# An antibody Fv against a PadR regulator domain

The target was the PadR N-terminal domain-containing transcription regulator from Bradyrhizobium, possibly just one domain of the full protein. Its site consisted mainly of helical surface, with adjoining loops and strands.

Target sequence: MPEPRLTSQGMRVLNAFIEAGHVELSGADISERTGMLSGTLYPILIRFREAGWLKDRWEDDSPIELGRPKKRFYRLTPSGQRAFERGQEKAMSGAIAWAR

Starting heavy and light variable domains: VH: DVQLQESGPSLVKPSQTLSLTCSVTGDSITRSYWSWIRKFPGNRLEYMGFVSPYGTTRYNPSLKSRISITRDTSKNQYYLDLNSVTTEDTATYYCANTVRGYWGQGTLVTVSA VL: DIVLTQSPATLSVTPGNSVSLSCRASQSDASFVHWYQQKSHESPRLLIKYDTERLSGIPSRFSGSGSGTDFTLSINSVETEDFGMYFCQQNFLYPYTFGGGTKLEIK

Residues are numbered sequentially along each chain, not by an antibody convention. Antibody residues are labelled heavy or light, and all others belong to the target. Every structure and binding change described here was computed, and none was measured in the lab. Each trial was compared with the parent sequence, the best design up to that point.

## The light-chain aromatics

Trial 1 combined light Y50F and light Y96S, and computed binding went down. In the parent, light Y50 lay against R82 and E85 and hydrogen-bonded to E85, while light Y96 rested on H22 and hydrogen-bonded to it. Phenylalanine lacks the hydroxyl and serine lacks the reach, so either change may have mattered. The variant could not be placed reliably on the target, leaving its contacts unknown.

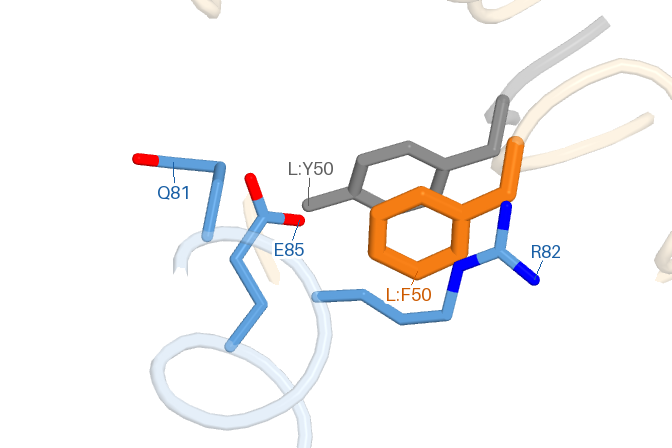
Light Y50F beside Q81, R82 and E85, with the old side chain gray, the new one orange and target residues blue. Throughout, dashed lines are the polar contacts of just the one model drawn; some don't hold up in repeat predictions, and the text doesn't count them.

Trial 2, with heavy D27Q, light F92L and light Y96R, was predicted to bind far more weakly. Heavy D27 had no stable contact, but light F92 had covered L76, T77 and P78, its backbone hydrogen-bonding to H22. No dependable complex emerged. Leucine offers less surface, and a long, charged arginine was probably a poor substitute for the ring against H22.

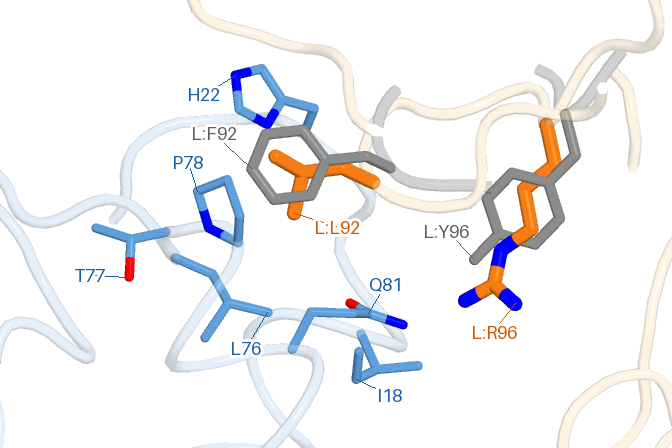
Light F92L and Y96R near H22, L76, T77 and P78.

For heavy P53F, light S31R and light Y96L in trial 3, the predicted effect was strongly negative. Heavy P53 had made no lasting contact, and light S31 only grazed P78. The binding mode became uncertain, perhaps through added bulk at these two positions or because leucine at light 96 could not hydrogen-bond to H22.

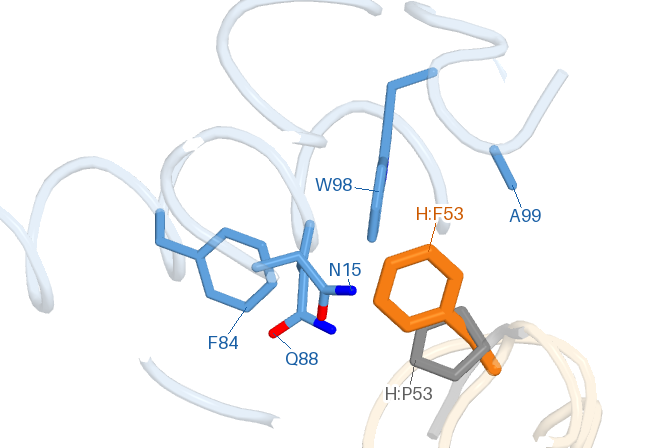
Heavy P53F near N15, F84 and Q88.

In trial 4, light F32Y and light K49L were expected to hurt considerably. Light F32 had leaned on P78, and the framework residue light K49 had formed salt bridges with E85 and E89. Leucine cannot pair with these acids, and the added hydroxyl at light 32 may have been hard to accommodate. With no reliable structure, both explanations remained open.

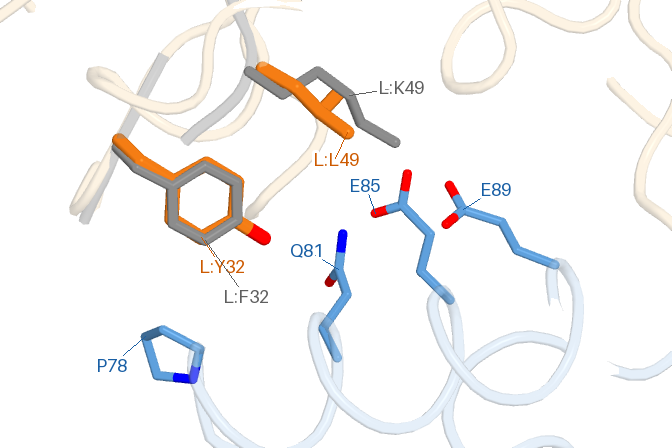
Light F32Y and K49L laid onto the parent's pose, near P78, E85 and E89.

## The heavy-chain loops and their light-chain neighbors

Trial 5 introduced heavy Y33K, heavy R58K and light F92I, and computed binding fell sharply. Heavy Y33 had hydrogen-bonded to N15 while fitting against I18, F84 and Q88, and heavy R58 had touched G21. The variant found no convincing orientation. A flexible, charged lysine seemed ill suited to the partly hydrophobic patch under heavy 33, although the ring of light F92 was lost too.

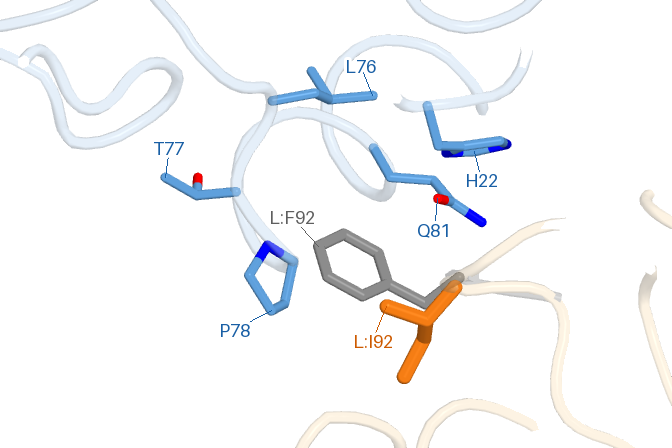
Light F92I laid onto the parent's pose, near L76, T77 and P78.

Heavy Y33Q and heavy P53T, in trial 6, were predicted to weaken binding greatly. Again the complex was poorly defined. Glutamine can hydrogen-bond but has no aromatic face to offer I18 and F84. Since heavy P53 had no steady partner, losing the tyrosine was the likelier cause, though a change in loop shape was also possible.

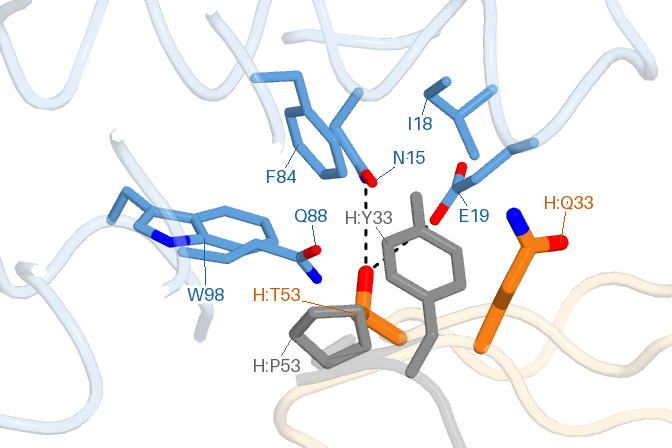
Heavy Y33Q and P53T near N15, I18, F84 and Q88.

Trial 7 brought together heavy F50L, heavy Y54V and light Y50F, with a large negative predicted effect. Heavy F50 had contacted I18, and heavy Y54 had contacted N15. Both rings gave way to smaller aliphatic groups, while light 50 lost the hydroxyl suited to E85. No trustworthy arrangement remained to show which loss mattered most.

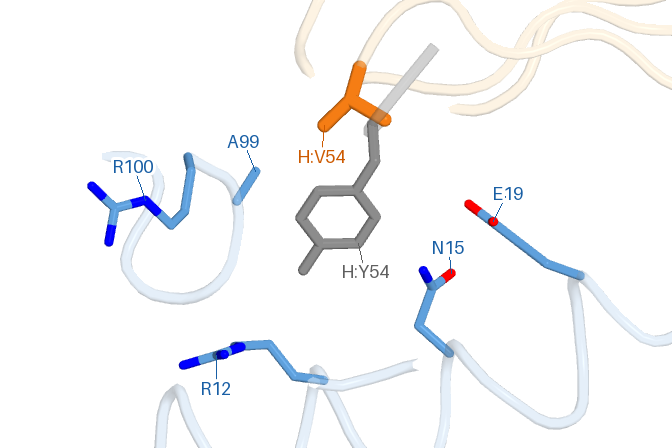
Heavy Y54V near R12, N15 and E19.

With light S31I and light Y96L, trial 8 was predicted to bind much more weakly. Its position on the target was unresolved. Light S31 had only brushed P78, so suspicion fell mainly on light Y96, whose replacement by leucine had now failed alongside different companion mutations.

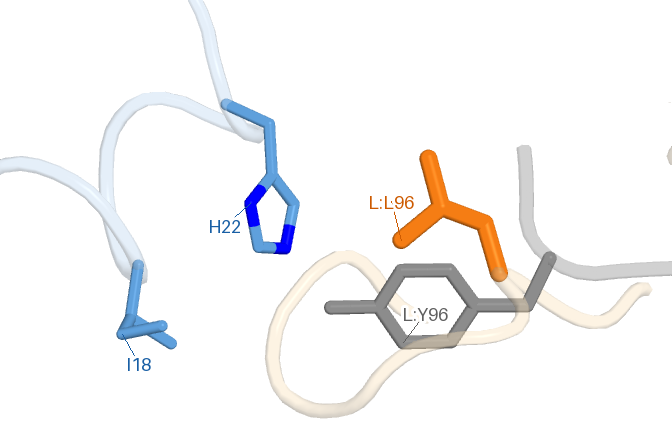
Light Y96L beside I18 and H22.

Trial 9 made heavy S32W, heavy T56Y and heavy V99K, which together were expected to hurt. In the parent, heavy S32 skimmed Q88, heavy T56 hydrogen-bonded to E19, and heavy V99 sat against E85. A lysine near E85 might have seemed complementary, but the variant had no well-defined placement. The two large new rings may have crowded the interface. After these trials, the starting design was still the parent.

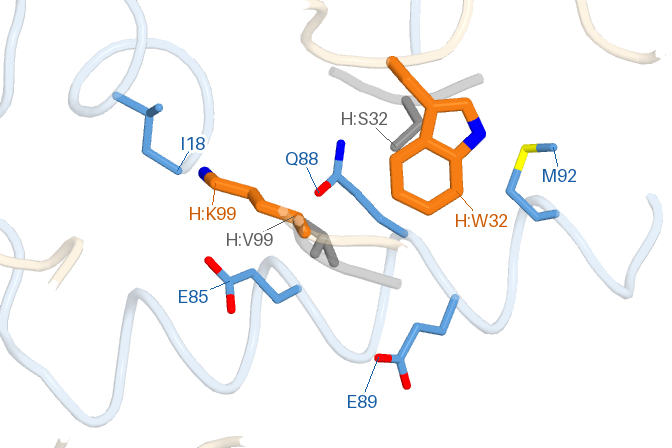
Heavy V99K and S32W near E85, Q88, E89 and M92.

## The margins of the site

Trial 10 paired heavy P53I with light F32A, and computed binding went up. Heavy I53 reached Q88, where proline had made no steady contact, while light A32 gave up the packing on P78. Elsewhere, heavy R31 met M92, heavy R58 hydrogen-bonded to the E19 backbone, and light F92 met Q81. Light F92 lost its contact with L76 and its backbone bond to H22, and light K49 lost its bridge to E89.

The new packing, the removal of a bulky ring, or both may have let the Fv settle differently. Both mutations entered the parent sequence.

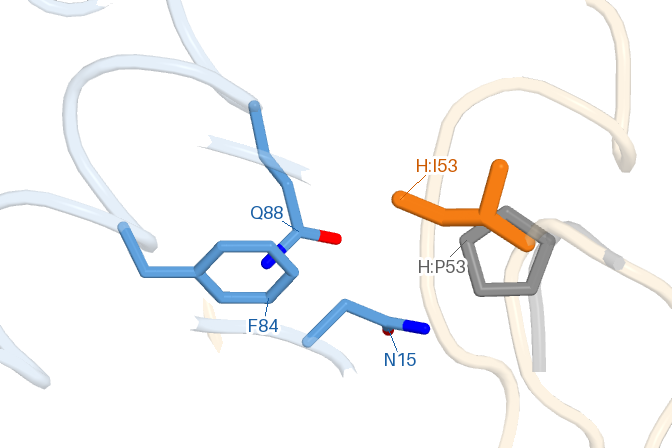
Heavy P53I near N15, F84 and Q88.

Heavy V99I and light A30E, in trial 11, were predicted to strengthen binding. Light A30 had lacked a regular partner, whereas the glutamate lay against K55 and formed salt bridges with K55 and R75. Heavy I99 touched E85 as valine had. Heavy Y33 gained packing on E19, heavy Y54 moved from R12 and N15 to the target's A99, and heavy T56 lost its hydrogen bond to E19.

Matching an acid to the basic strand residues was the most plausible source of the gain, though it was not tested alone. Both mutations were carried forward.

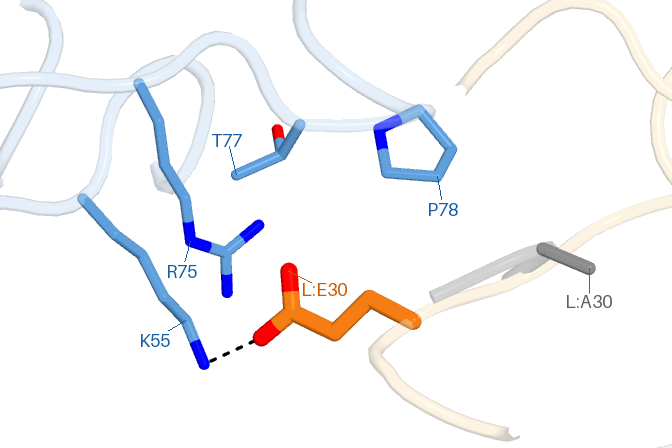
Light A30E near K55 and R75, with the old binder laid onto the new pose.

## The surfaces around E19 and Q81

In trial 12, heavy Y33M, heavy S52H and light F92H had a negative predicted effect. Methionine merely grazed I18, where tyrosine had bonded to N15 and packed against I18, E19 and F84. Heavy H52 bonded to N15 and touched I18 and E19, but lacked the serine's hydrogen bond to E19. Light H92 kept P78, lost Q81 and regained the backbone bond to H22.

Light A32 picked up P78, while heavy D27 left M92 and light Y94 left G21. The new contacts apparently did not make up for those lost, notably the broad coverage of heavy Y33.

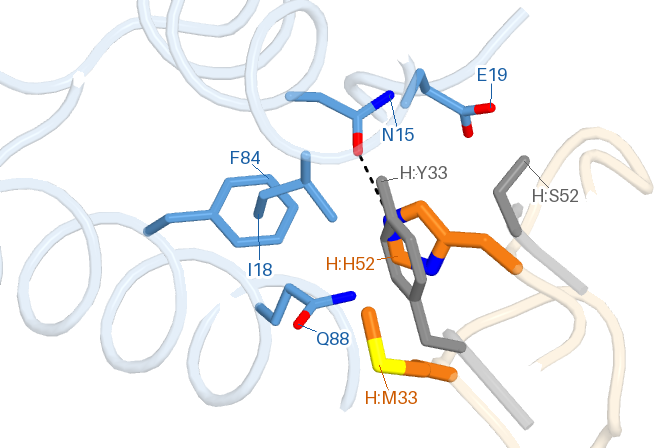
Heavy S52H and Y33M near N15, I18, E19 and F84.

Light K49E and light Y50L sent computed binding steeply down in trial 13. The Fv adopted a different pose, in which light E49 paired with R82, replacing the lysine's bridge to E85. Light L50 only brushed S79, whereas tyrosine had packed on R82 and E85 and hydrogen-bonded to E85 and the R82 backbone. Charge reversal beside E85 and loss of the ring probably undid the original fit, despite the new salt bridge.

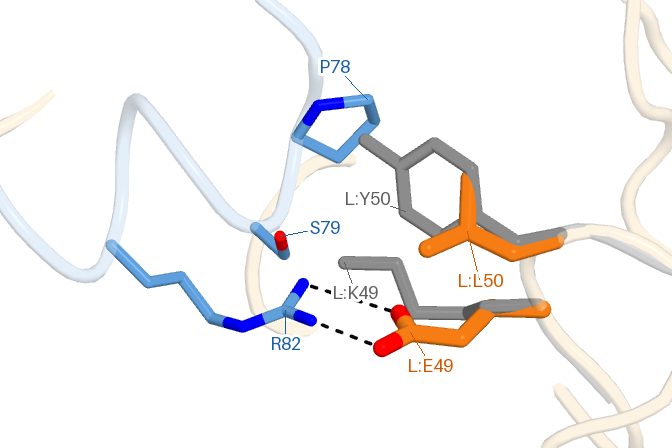
Light Y50L and K49E near P78, S79 and R82, with the old binder laid onto the new pose.

Trial 14 tested heavy S52D and light Y96W, and was predicted to bind far more weakly. No reliable complex was obtained. Aspartate would put a negative charge where serine had hydrogen-bonded to the acidic E19. Tryptophan kept an aromatic group for H22, but a larger one without the hydroxyl.

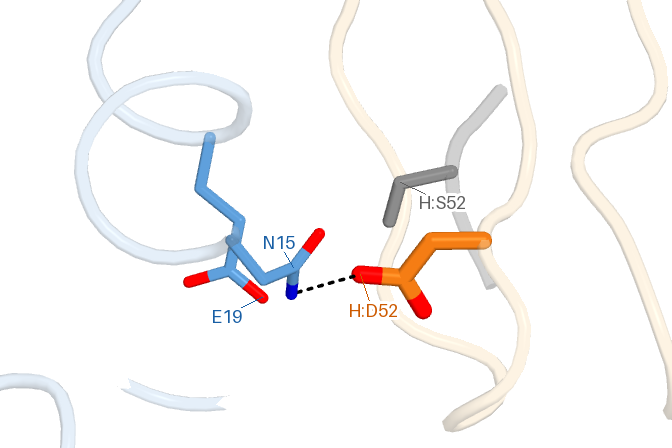
Heavy S52D beside N15 and E19.

The mutations of trial 15, heavy F50P, light Y50D and light F92S, were expected to hurt badly. Heavy F50 had been in faint contact with I18 and E19, and light F92 had covered P78 and Q81. The variant's orientation was unclear. Besides the loss of these rings, aspartate at light 50 may have repelled E85, and proline may have distorted the heavy-chain strand.

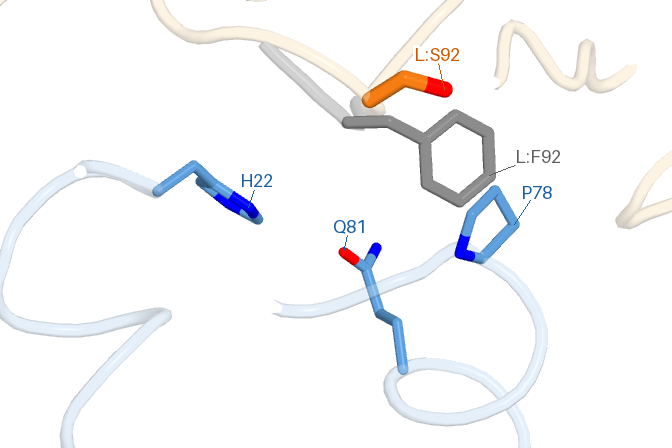
Light F92S laid onto the parent's pose, near H22, P78 and Q81.

Trial 16 combined heavy T56V, light D29I and light N91S, and was predicted to bind more tightly. Heavy V56 packed on E19 like the threonine, whose hydrogen bond had already gone. Light I29 just reached P78, where aspartate had no stable contact, and light S91 preserved the backbone and side-chain hydrogen bonds to Q81.

Nearby, light A32 packed on P78, and light Y50 exchanged its bond to the R82 backbone for one to Q81. Light E30 lost its packing on K55, and heavy Y54 returned from the target's A99 to N15. A smaller residue at light 91 may have allowed a closer fit, but the contacts singled out no one cause. All three mutations joined the parent sequence.

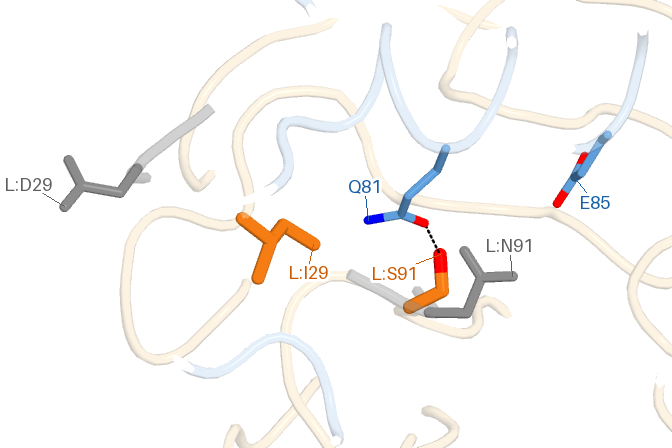
Light N91S and D29I, with Q81 and E85.

For light Y50G and light F92M in trial 17, the predicted effect was strongly negative. Light Y50 had spanned P78, Q81, R82 and E85, hydrogen-bonding to Q81 and E85, while light F92 had rested on R75. The variant could not be positioned with confidence. Glycine could replace none of the tyrosine's side-chain contacts, making it the likelier cause.

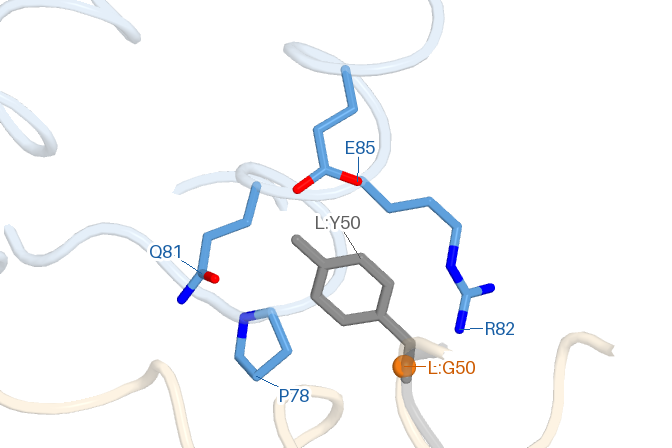
Light Y50G laid onto the parent's pose, near P78, Q81, R82 and E85.

## The interface as a whole

The best design came from trial 16 and was predicted to bind far more tightly than the start, with a confidently modelled interface. It carried heavy P53I, T56V and V99I, and light D29I, A30E, F32A and N91S.

Final sequences: VH: DVQLQESGPSLVKPSQTLSLTCSVTGDSITRSYWSWIRKFPGNRLEYMGFVSIYGVTRYNPSLKSRISITRDTSKNQYYLDLNSVTTEDTATYYCANTIRGYWGQGTLVTVSA VL: DIVLTQSPATLSVTPGNSVSLSCRASQSIESAVHWYQQKSHESPRLLIKYDTERLSGIPSRFSGSGSGTDFTLSINSVETEDFGMYFCQQSFLYPYTFGGGTKLEIK

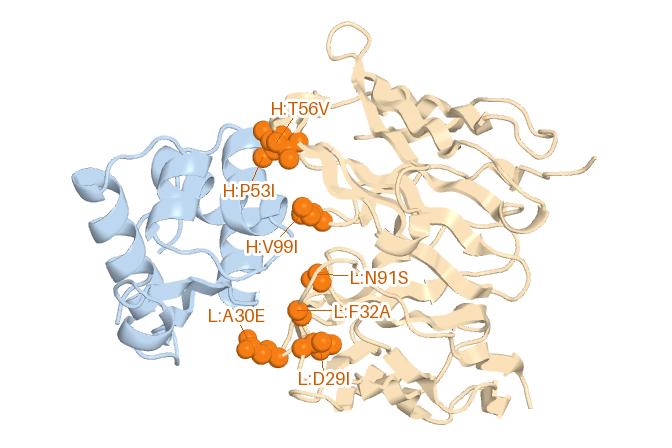
The final complex, with the target pale blue, the binder pale orange and side chains that differ from the start as orange spheres.

The predictions favored tyrosines able both to pack and to hydrogen-bond: heavy Y33 against N15, I18, E19 and F84, light Y50 across P78, Q81, R82 and E85, and light Y96 at H22. Every variant replacing one of these or light F92 fared worse, though each also carried other mutations.

They also favored complementary charges, with light E30 facing K55 and R75, light K49 facing E85, and light E53 facing R82. Small hydrogen-bonding side chains suited heavy 52 beside E19 and light 91 beside Q81. Branched hydrophobic residues were accommodated at heavy 53, 56 and 99 and light 29, as was alanine at light 32, next to P78. The changes to avoid, on these predictions, were stripping the central rings, placing acids against E19 or E85, and adding large aromatics at heavy 32, 53 or 56.